The target is the ABC-type amino acid transport/signal transduction systems periplasmic component/domain-like protein from Shewanella.

Target sequence: MTSLRTRHLTLLFLLLFSPLFLPCSQADEYTFASIEFEPFGYVEDGAIKGIIPDIARAIADEANIQIEITLLPYSRVVNYIKNGNADFAIFSRNSDNDDEVDYISLLFIQNVILLTKKGNPLLSHEEIYDPDKVASIGYLRGTNFCPEILLDDRLSTFELKDFTQGLKMLNSNRISAFLTIDNTALYESKKLGLQSSFEFPGLSLKTIEAWLQVPKQGSTDNPLPIGKIRSATEKLTTEGKVDEILQQYLITN

Starting minibinder sequence: FFVDPESVKIELRIQFKWKGRNASDEIIKRAADEFLKRFAAADDDEDEFDIAERVYRKFFGPDSQ

Backbone model:
């Protein structure tokens, strides 16, 4: 009588204590750093959303790893990877980082463009200097991917803090062109119902490549399984999952 | 923006030009060094444009003479 009840009580105690000694955030968790720049990475309704977090989660699921996603300004994401403060990230390839990072896989390509209002197509780079076509160039603060435009004294540039206002100013002819990234401009124009008001795809000035990147000097205590990450990423790309994620944000009607 | 030394010079030149200052290469170099020191000391969530604004005020603000 007493031994059976004591055995059940002891068993119940062991079951009650077992879950309490397992930390929820331990083992096999890696840190992914994402840029905070809508639609690539942002917070909506208390959740981390965007193209980059969605790709990172798809990679983690395919590679059977756990990740913690941190949203940071672009400069901090780059610094985190260069210093080994995060295990992997997705951001633009820049050869200045070649000594600090390894490029694992190309995920998608973007264009730095000059966007104009419908009826004013820019068909060549020389037309940038025609004041009848380009009297002023708006740009979003911190988009220094194209310094050759922003520092060219022959051009009149206008700094913007708000992408929405920039598109509205372009639509109302308060600026003649908008220096931007094609994917962001398409996304924001669609949100405003202004997509048909502009000359998409715009004049491409250069391409930027979004690569999965890891630090050359990664963690020795919990090394990222780079081979699994590469295989997962290549599979998702070949199966069209990366393109599907992009379309959910950029092209969906 | 990128925070390597050359990219910081480019960004500060753009920011200063927007504020009406065509700063010399020597001033940009010193401002970039000041930015990198402040950036390294700052919390990771500190806005890098606020850091750039404080650097601007150091070189062109009322106290800079």
């Amino acid at each position: 009588m007493t031994s059976l009840r004591t055995r059940h009580l002891t068993l119940l105690f062991l079951l009650l204590f077992s879950p309490l000694f397992l930390p929820c955030s331990q083992a096999d968790e890696y840190t992914f750093a994402s840029i905070e720049f809508e639609p690539f990475g942002y917070v909506e309704d208390g959740a981390i959303k965007g193209i980059i977090p969605d790709i990172a989660r798809a990679i983690a699921d395919e590679a059977n790893i756990q990740i913690e996603i941190t949203l940071l300004p672009y400069s901090r994401v780059v610094n985190y990877i260069k210093n080994g403060n995060a295990d992997f990230a997705i951001f633009s390839r820049n050869s200045d980082n070649d000594d600090e990072v390894d490029y694992i896989s190309l995920l998608f390509i973007q264009n730095v463009i000059l966007l104009t209002k419908k009826g004013n197509p820019l068909l060549s780079h020389e037309e940038i200097y025609d004041p009848d076509k380009v009297a002023s160039i708006g740009y979003l603060r911190g988009t220094n991917f194209c310094p050759e435009i922003l520092l060219d004294d022959r051009l009149s540039t206008f700094e913007l803090k708000d992408f929405t206002q920039g598109l509205k100013m372009l639509n109302s002819n308060r600026i003649s062109a908008f220096l931007t990234i094609d994917n962001t401009a398409l996304y924001e124009s669609k949100k405003l119902g202004l997509q048909s008001s502009f000359e998409f795809p715009g004049l491409s000035l250069k391409t930027i490549e979004a690569w999965l990147q890891v630090p050359k000097q990664g963690s020795t205590d919990n090394p990222l399984p780079i081979g699994k990450i590469r295989s997962a990423t290549e599979k998702l790309t070949t199966e069209g999952k990366v393109d599907e994620i992009l379309q959910q944000y950029l092209i969906t009607n | 923006f990128f925070v390597d030394p050359e990219s910081v010079k480019i960004e500060l030149r753009i920011q200063f030009k927007w504020k009406g200052r065509n700063a010399s290469d020597e001033i940009i170099k010193r401002a970039a060094d000041e930015f990198l020191k402040r950036f390294a000391a700052a919390d990771d969530d500190e806005d890098e444009f606020d850091i750039a604004e404080r650097v601007y005020r150091k070189f062109f603000g009322p106290d800079s003479q």

All structures and binding effects are computed estimates that await experimental confirmation.

Trial 1 makes the mutation A40E in the starting binder, the initial reference. A40, in helix 2, has no stable contact with the target. The resulting complex is predicted to be about as tight as the reference complex. The glutamate only grazes target N79, probably too lightly to matter, and is not kept.

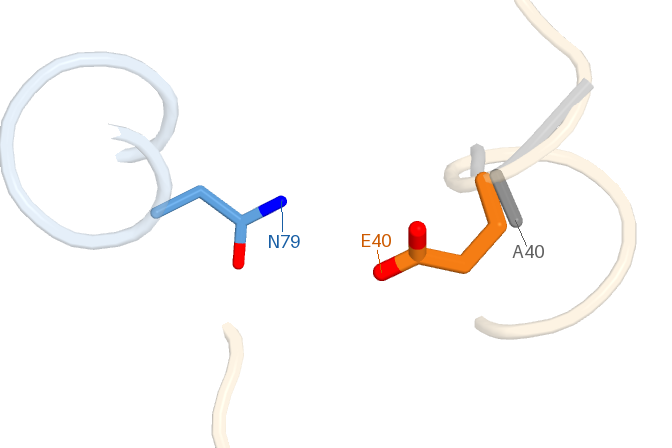
A40E beside target N79, with the old side chain in gray, the new one in orange and the target in blue. These views use one predicted model apiece and draw its polar contacts as dashes; some don't hold up in repeat predictions, and the text doesn't count them.

Trial 2 tests F2L in the binder's N-terminal loop, where F2 rests against target Y74, V78, N94 and F145. The variant is expected to bind about as tightly as the reference. Leucine retains only the Y74 contact, which suggests that the ring's wider reach adds little. F2 stays.

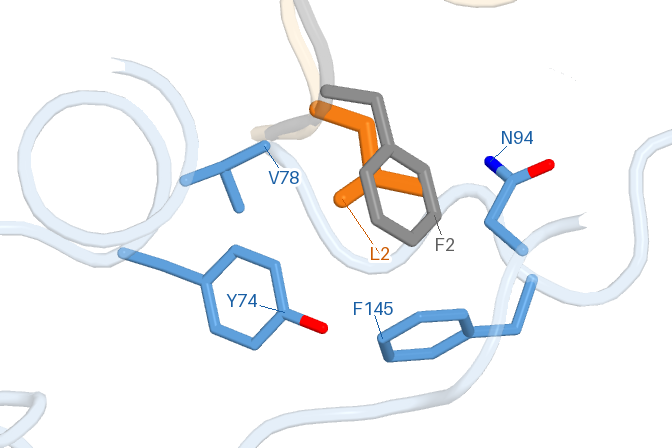
F2L with target Y74, V78, N94 and F145.

Trial 3 introduces R13K in helix 1, where the arginine lies against target L151. Variant and reference come out about equal in predicted binding. Lysine meets the same leucine, so either long, positive side chain apparently serves, and the reference is unchanged.

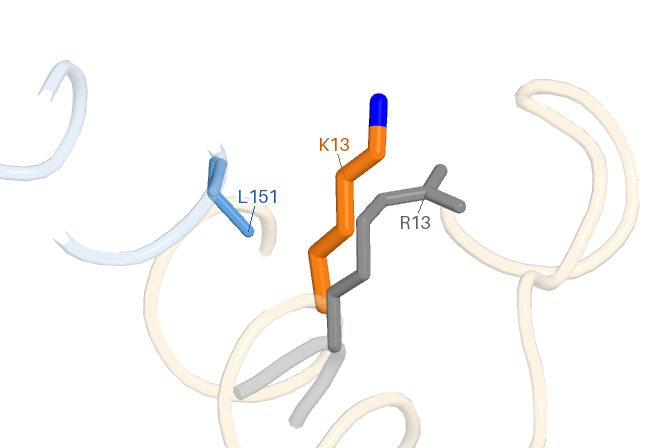
R13K next to target L151.

Trial 4, I14W, changes a helix 1 residue that nestles among target Y139, L150 and L151. In the prediction, this mutation seems to hurt binding. The variant cannot be placed reliably on the target, so its contacts are unknown, but the indole may be too bulky for this hydrophobic patch. I14 is retained.

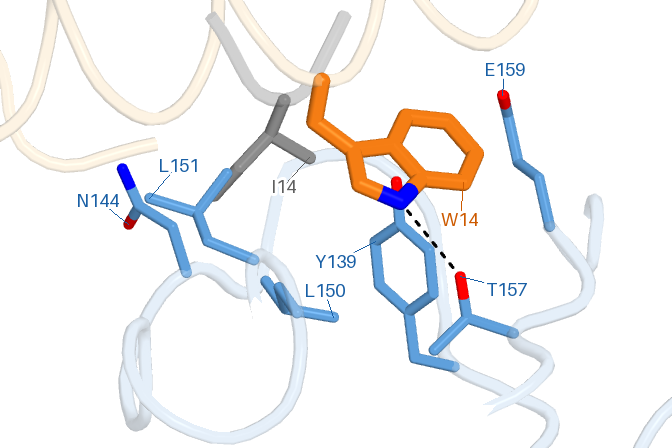
I14W with target Y139, N144, L150, L151, T157 and E159.

Trial 5 makes W18F farther along helix 1, where the tryptophan contacts target F158 and E159. The modelled interaction keeps roughly the strength of the reference. Phenylalanine preserves both contacts and adds target Y139, so a smaller ring appears adequate, though it is not adopted.

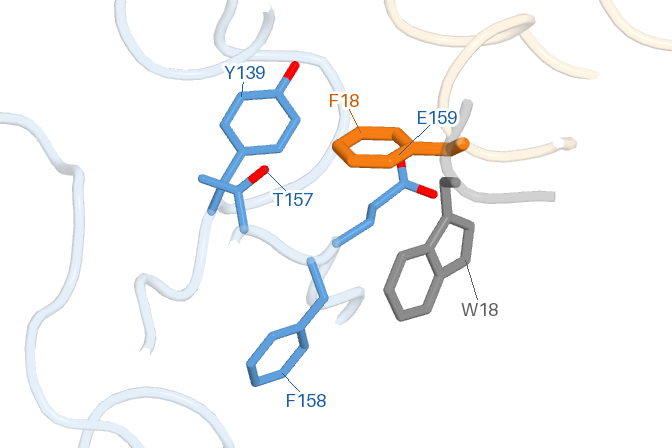
W18F with target Y139, T157, F158 and E159.

Trial 6 tests I10E at a helix 1 position that sits against target P147. The complex is predicted to be looser than with the reference, and I10 stays. No dependable bound arrangement emerges for this variant. One possible cause is the cost of stripping water from a carboxylate beside a nonpolar proline ring.

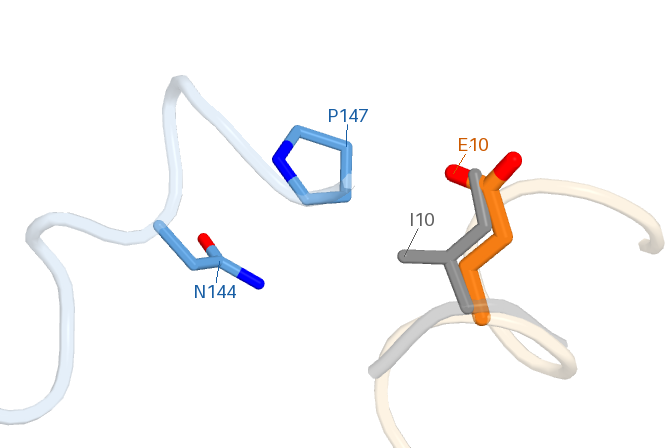
I10E near target N144 and P147.

Trial 7 introduces D4G in the N-terminal loop, where the aspartate lies close to target D96. The variant is expected to bind far more tightly than the reference. G4 only brushes target K82 and D96, but binder V3 now reaches target V78, and binder E6 settles against D96 with a backbone hydrogen bond. Binder E11 loses its hydrogen bond to target N144. Relief of repulsion between the two aspartates is the likely cause, perhaps helped by glycine's flexibility. The D4G variant becomes the reference.

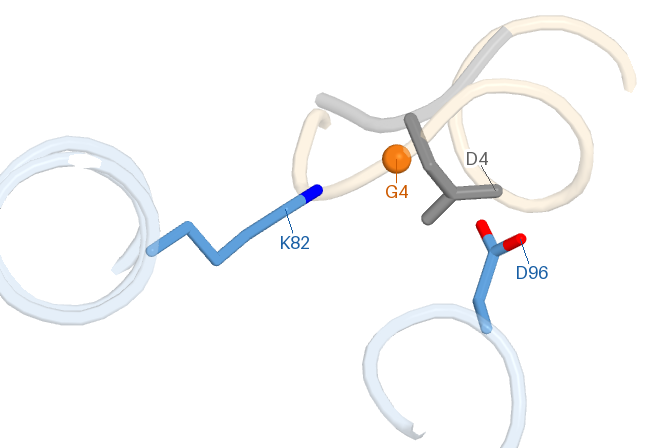
D4G with target K82 and D96.

Trial 8 makes D44N in the loop between helices 2 and 3. In the reference, D44 leans on target R76 and Y80 and hydrogen-bonds to the tyrosine. Set side by side, the two designs have about the same computed affinity. Asparagine loses the R76 contact but keeps both interactions with Y80, which evidently need no charge. D44 remains.

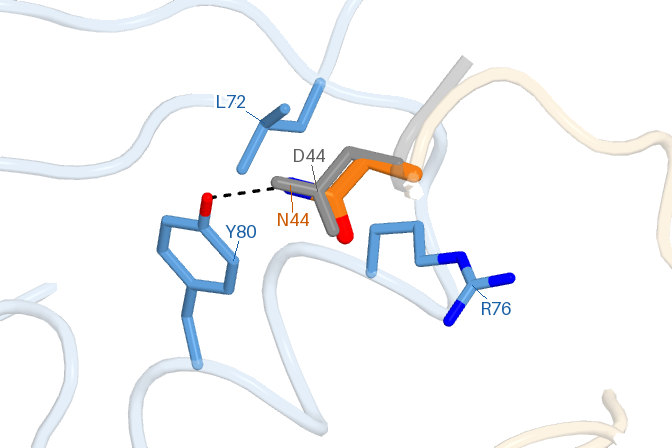
D44N with target L72, R76 and Y80.

Trial 9, E48D, shortens a helix 3 side chain that hydrogen-bonds to target S75. This mutation appears to help predicted binding. Aspartate keeps the S75 bond, while target N144 regains its hydrogen bond with binder E11 and comes into contact with binder I14. The shorter link may let the binder seat more favorably, although the local contact alone does not explain the gain. E48D joins D4G in the reference.

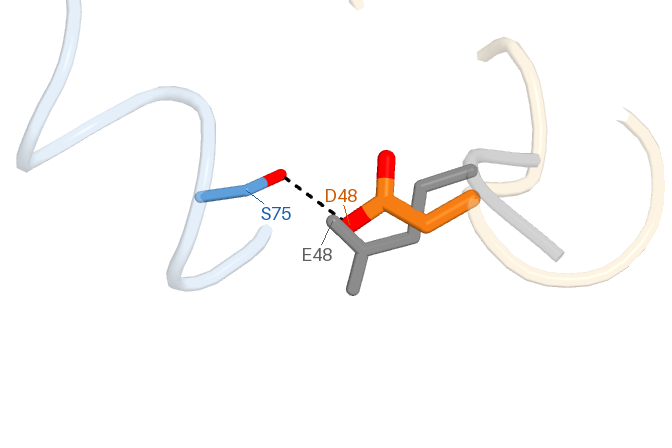
E48D beside target S75.

Trial 10 tests W18K, replacing the ring that lies against target F158 and E159. The interaction is computed to hold about the strength of the reference. Lysine forms a salt bridge with E159, and binder D47 forms another with target R141, while binder Q15 loses its hydrogen bond to E159. Charge pairing may offset the lost packing. The mutation is not carried forward.

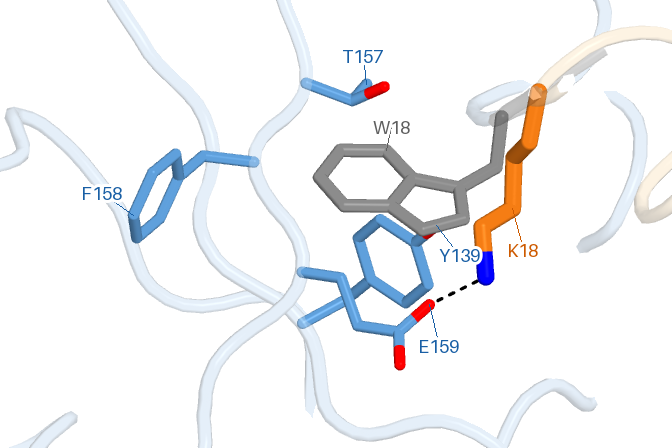
W18K with target Y139, T157, F158 and E159.

Trial 11 introduces P5A at the start of helix 1, where the proline makes only glancing contact with target D96. The modelled complex is likely no tighter or looser than that of the reference. Alanine, which has the amide hydrogen that proline lacks, makes a backbone hydrogen bond to D96. Lost rigidity might cancel that benefit, and P5 stays.

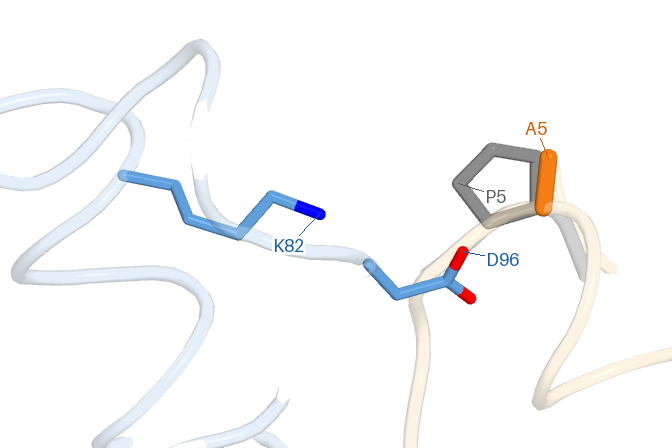
P5A near target K82 and D96.

Trial 12 repeats D44N with E48D present. Here D44 has a salt bridge to target R76, besides its packing against target R76 and Y80 and its hydrogen bond to Y80. Between variant and reference, predicted binding is about level. Asparagine gives up the salt bridge, keeps the rest and adds contact with target L72, again suggesting that the charge is dispensable. The reference stands.

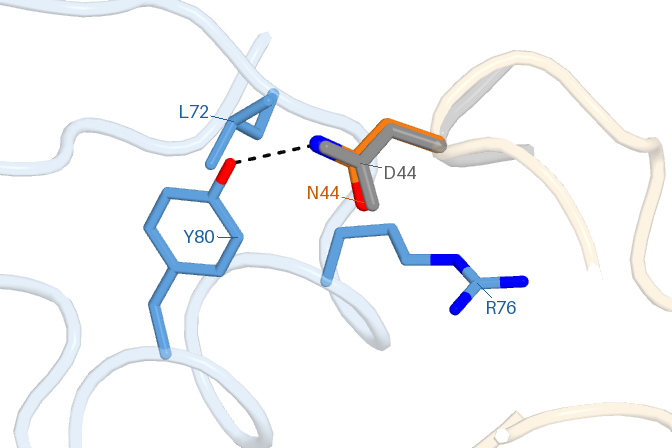
D44N in the E48D background, with target L72, R76 and Y80.

Trial 13 makes A42S in the same loop, where the alanine scarcely reaches target R76. The mutation seems not to matter for computed binding. Serine hydrogen-bonds to R76, but binder D44 no longer packs against that arginine, so one contact may simply replace another. A42 is kept.

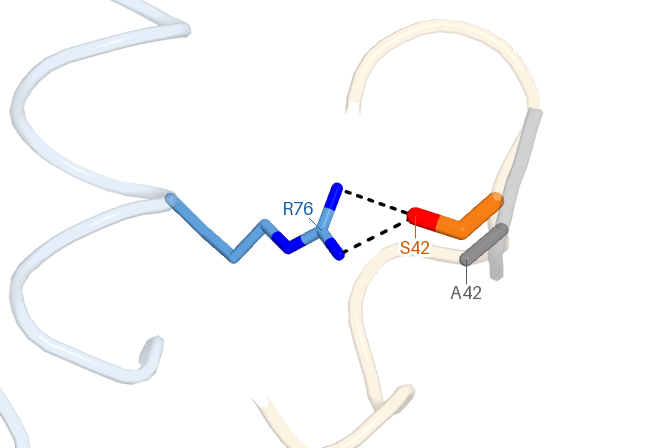
A42S beside target R76.

Trial 14 tests E11N in helix 1, where the glutamate both touches and hydrogen-bonds to target N144. The predicted interaction stays about as strong as in the reference. Asparagine keeps the contact without the bond. Binder F1 gains a backbone hydrogen bond to N144 and contact with target F145, and binder I10 also meets N144, while binder F2 leaves target Y74 and F145. These shifts plausibly balance, and E11 remains.

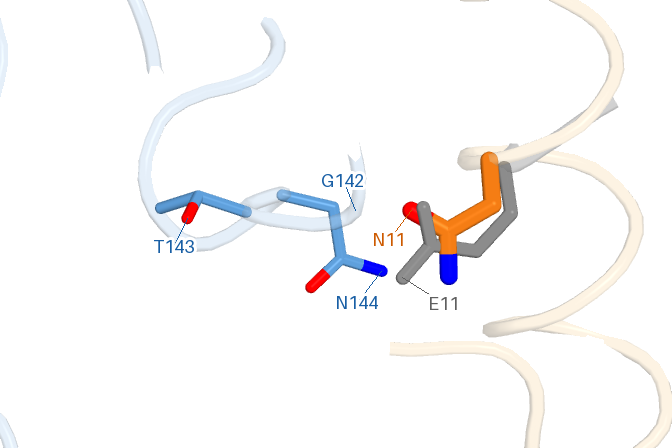
E11N with target G142, T143 and N144.

Trial 15, F39Y, adds a hydroxyl to a helix 2 residue that lies against target S75, R76 and N79 and has a backbone hydrogen bond to R76. The modelled interaction loses strength against the reference. Tyrosine keeps these contacts and adds hydrogen bonds to S75 and R76, but binder V3 loses contact with target V78. The new bonds may not repay the cost of burying the hydroxyl and disturbing nearby packing. F39 is retained.

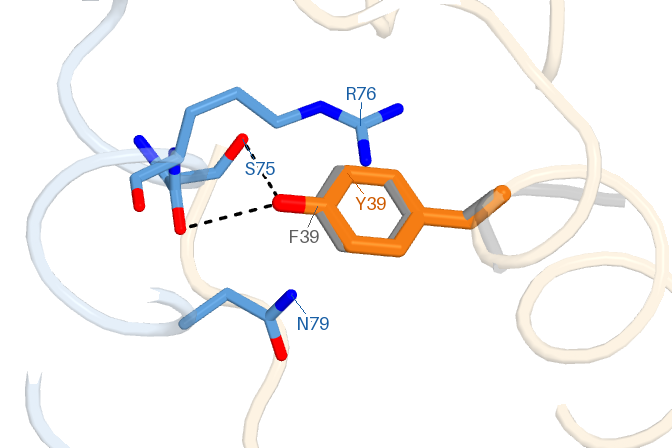
F39Y with target S75, R76 and N79.

Trial 16 introduces F1M at the binder's N-terminus, where the phenylalanine only skims target Y74, S75 and G142. The complex is predicted to be tighter than with the reference. Methionine fits against target Y74, G142 and F145, binder V3 gains contact with Y74, and binder W18 touches and hydrogen-bonds to target Y139. Meanwhile, binder F2 leaves Y74 and F145, and binder I14 leaves target N144. The flexible thioether chain probably suits this aromatic patch better than a rigid ring at the same position. F1M is adopted.

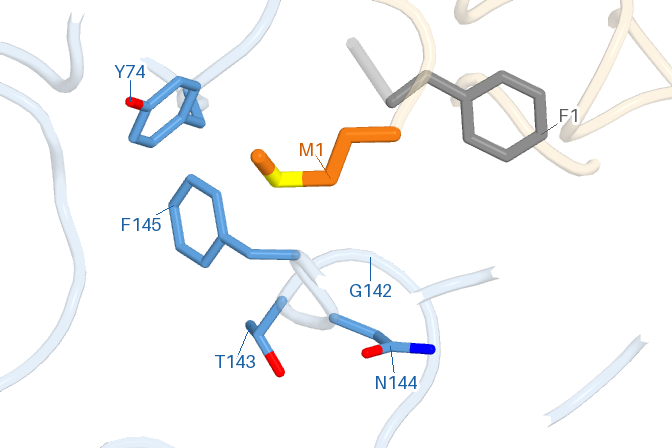
F1M with target Y74, G142, T143, N144 and F145.

The best design overall is F1M/D4G/E48D, which is predicted to bind far more tightly than the starting binder.

Final sequence: MFVGPESVKIELRIQFKWKGRNASDEIIKRAADEFLKRFAAADDDEDDFDIAERVYRKFFGPDSQ

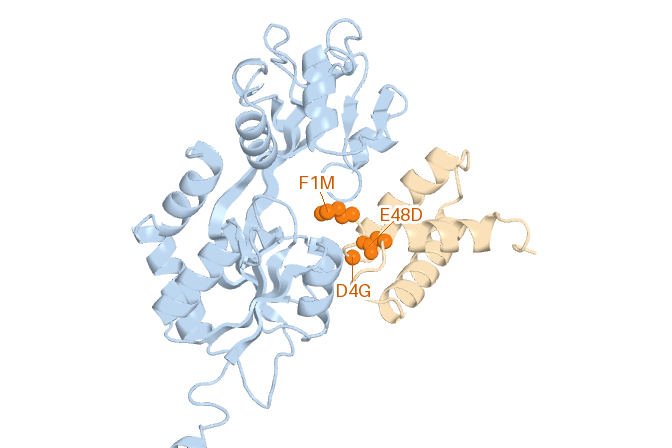
The final complex, with the target in pale blue, the binder in pale orange and the side chains that differ from the start as orange spheres.

Against this target, the predictions favor nonpolar side chains of well-matched size. Binder M1, which is flexible, and the compact V3 cover the target surface around Y74, V78 and F145. Binder I10 and I14 supply branched aliphatic groups to the patch formed by target P147, L150 and L151, and binder F39 lays a plain phenyl ring against target S75, R76 and N79. Glycine is strongly preferred to aspartate at binder position 4, near target D96, and aspartate is preferred to glutamate at position 48 as the partner of target S75.

Other binder positions are more permissive in the predictions: 2 accepts leucine, 13 lysine, 18 phenylalanine or lysine, and 11 and 44 asparagine. Extra hydrogen bonds from positions 5 and 42 bring no computed gain. The choices to avoid are a negative charge beside target D96 or P147, a side chain as large as tryptophan at binder position 14, and a hydroxyl on the ring at binder position 39.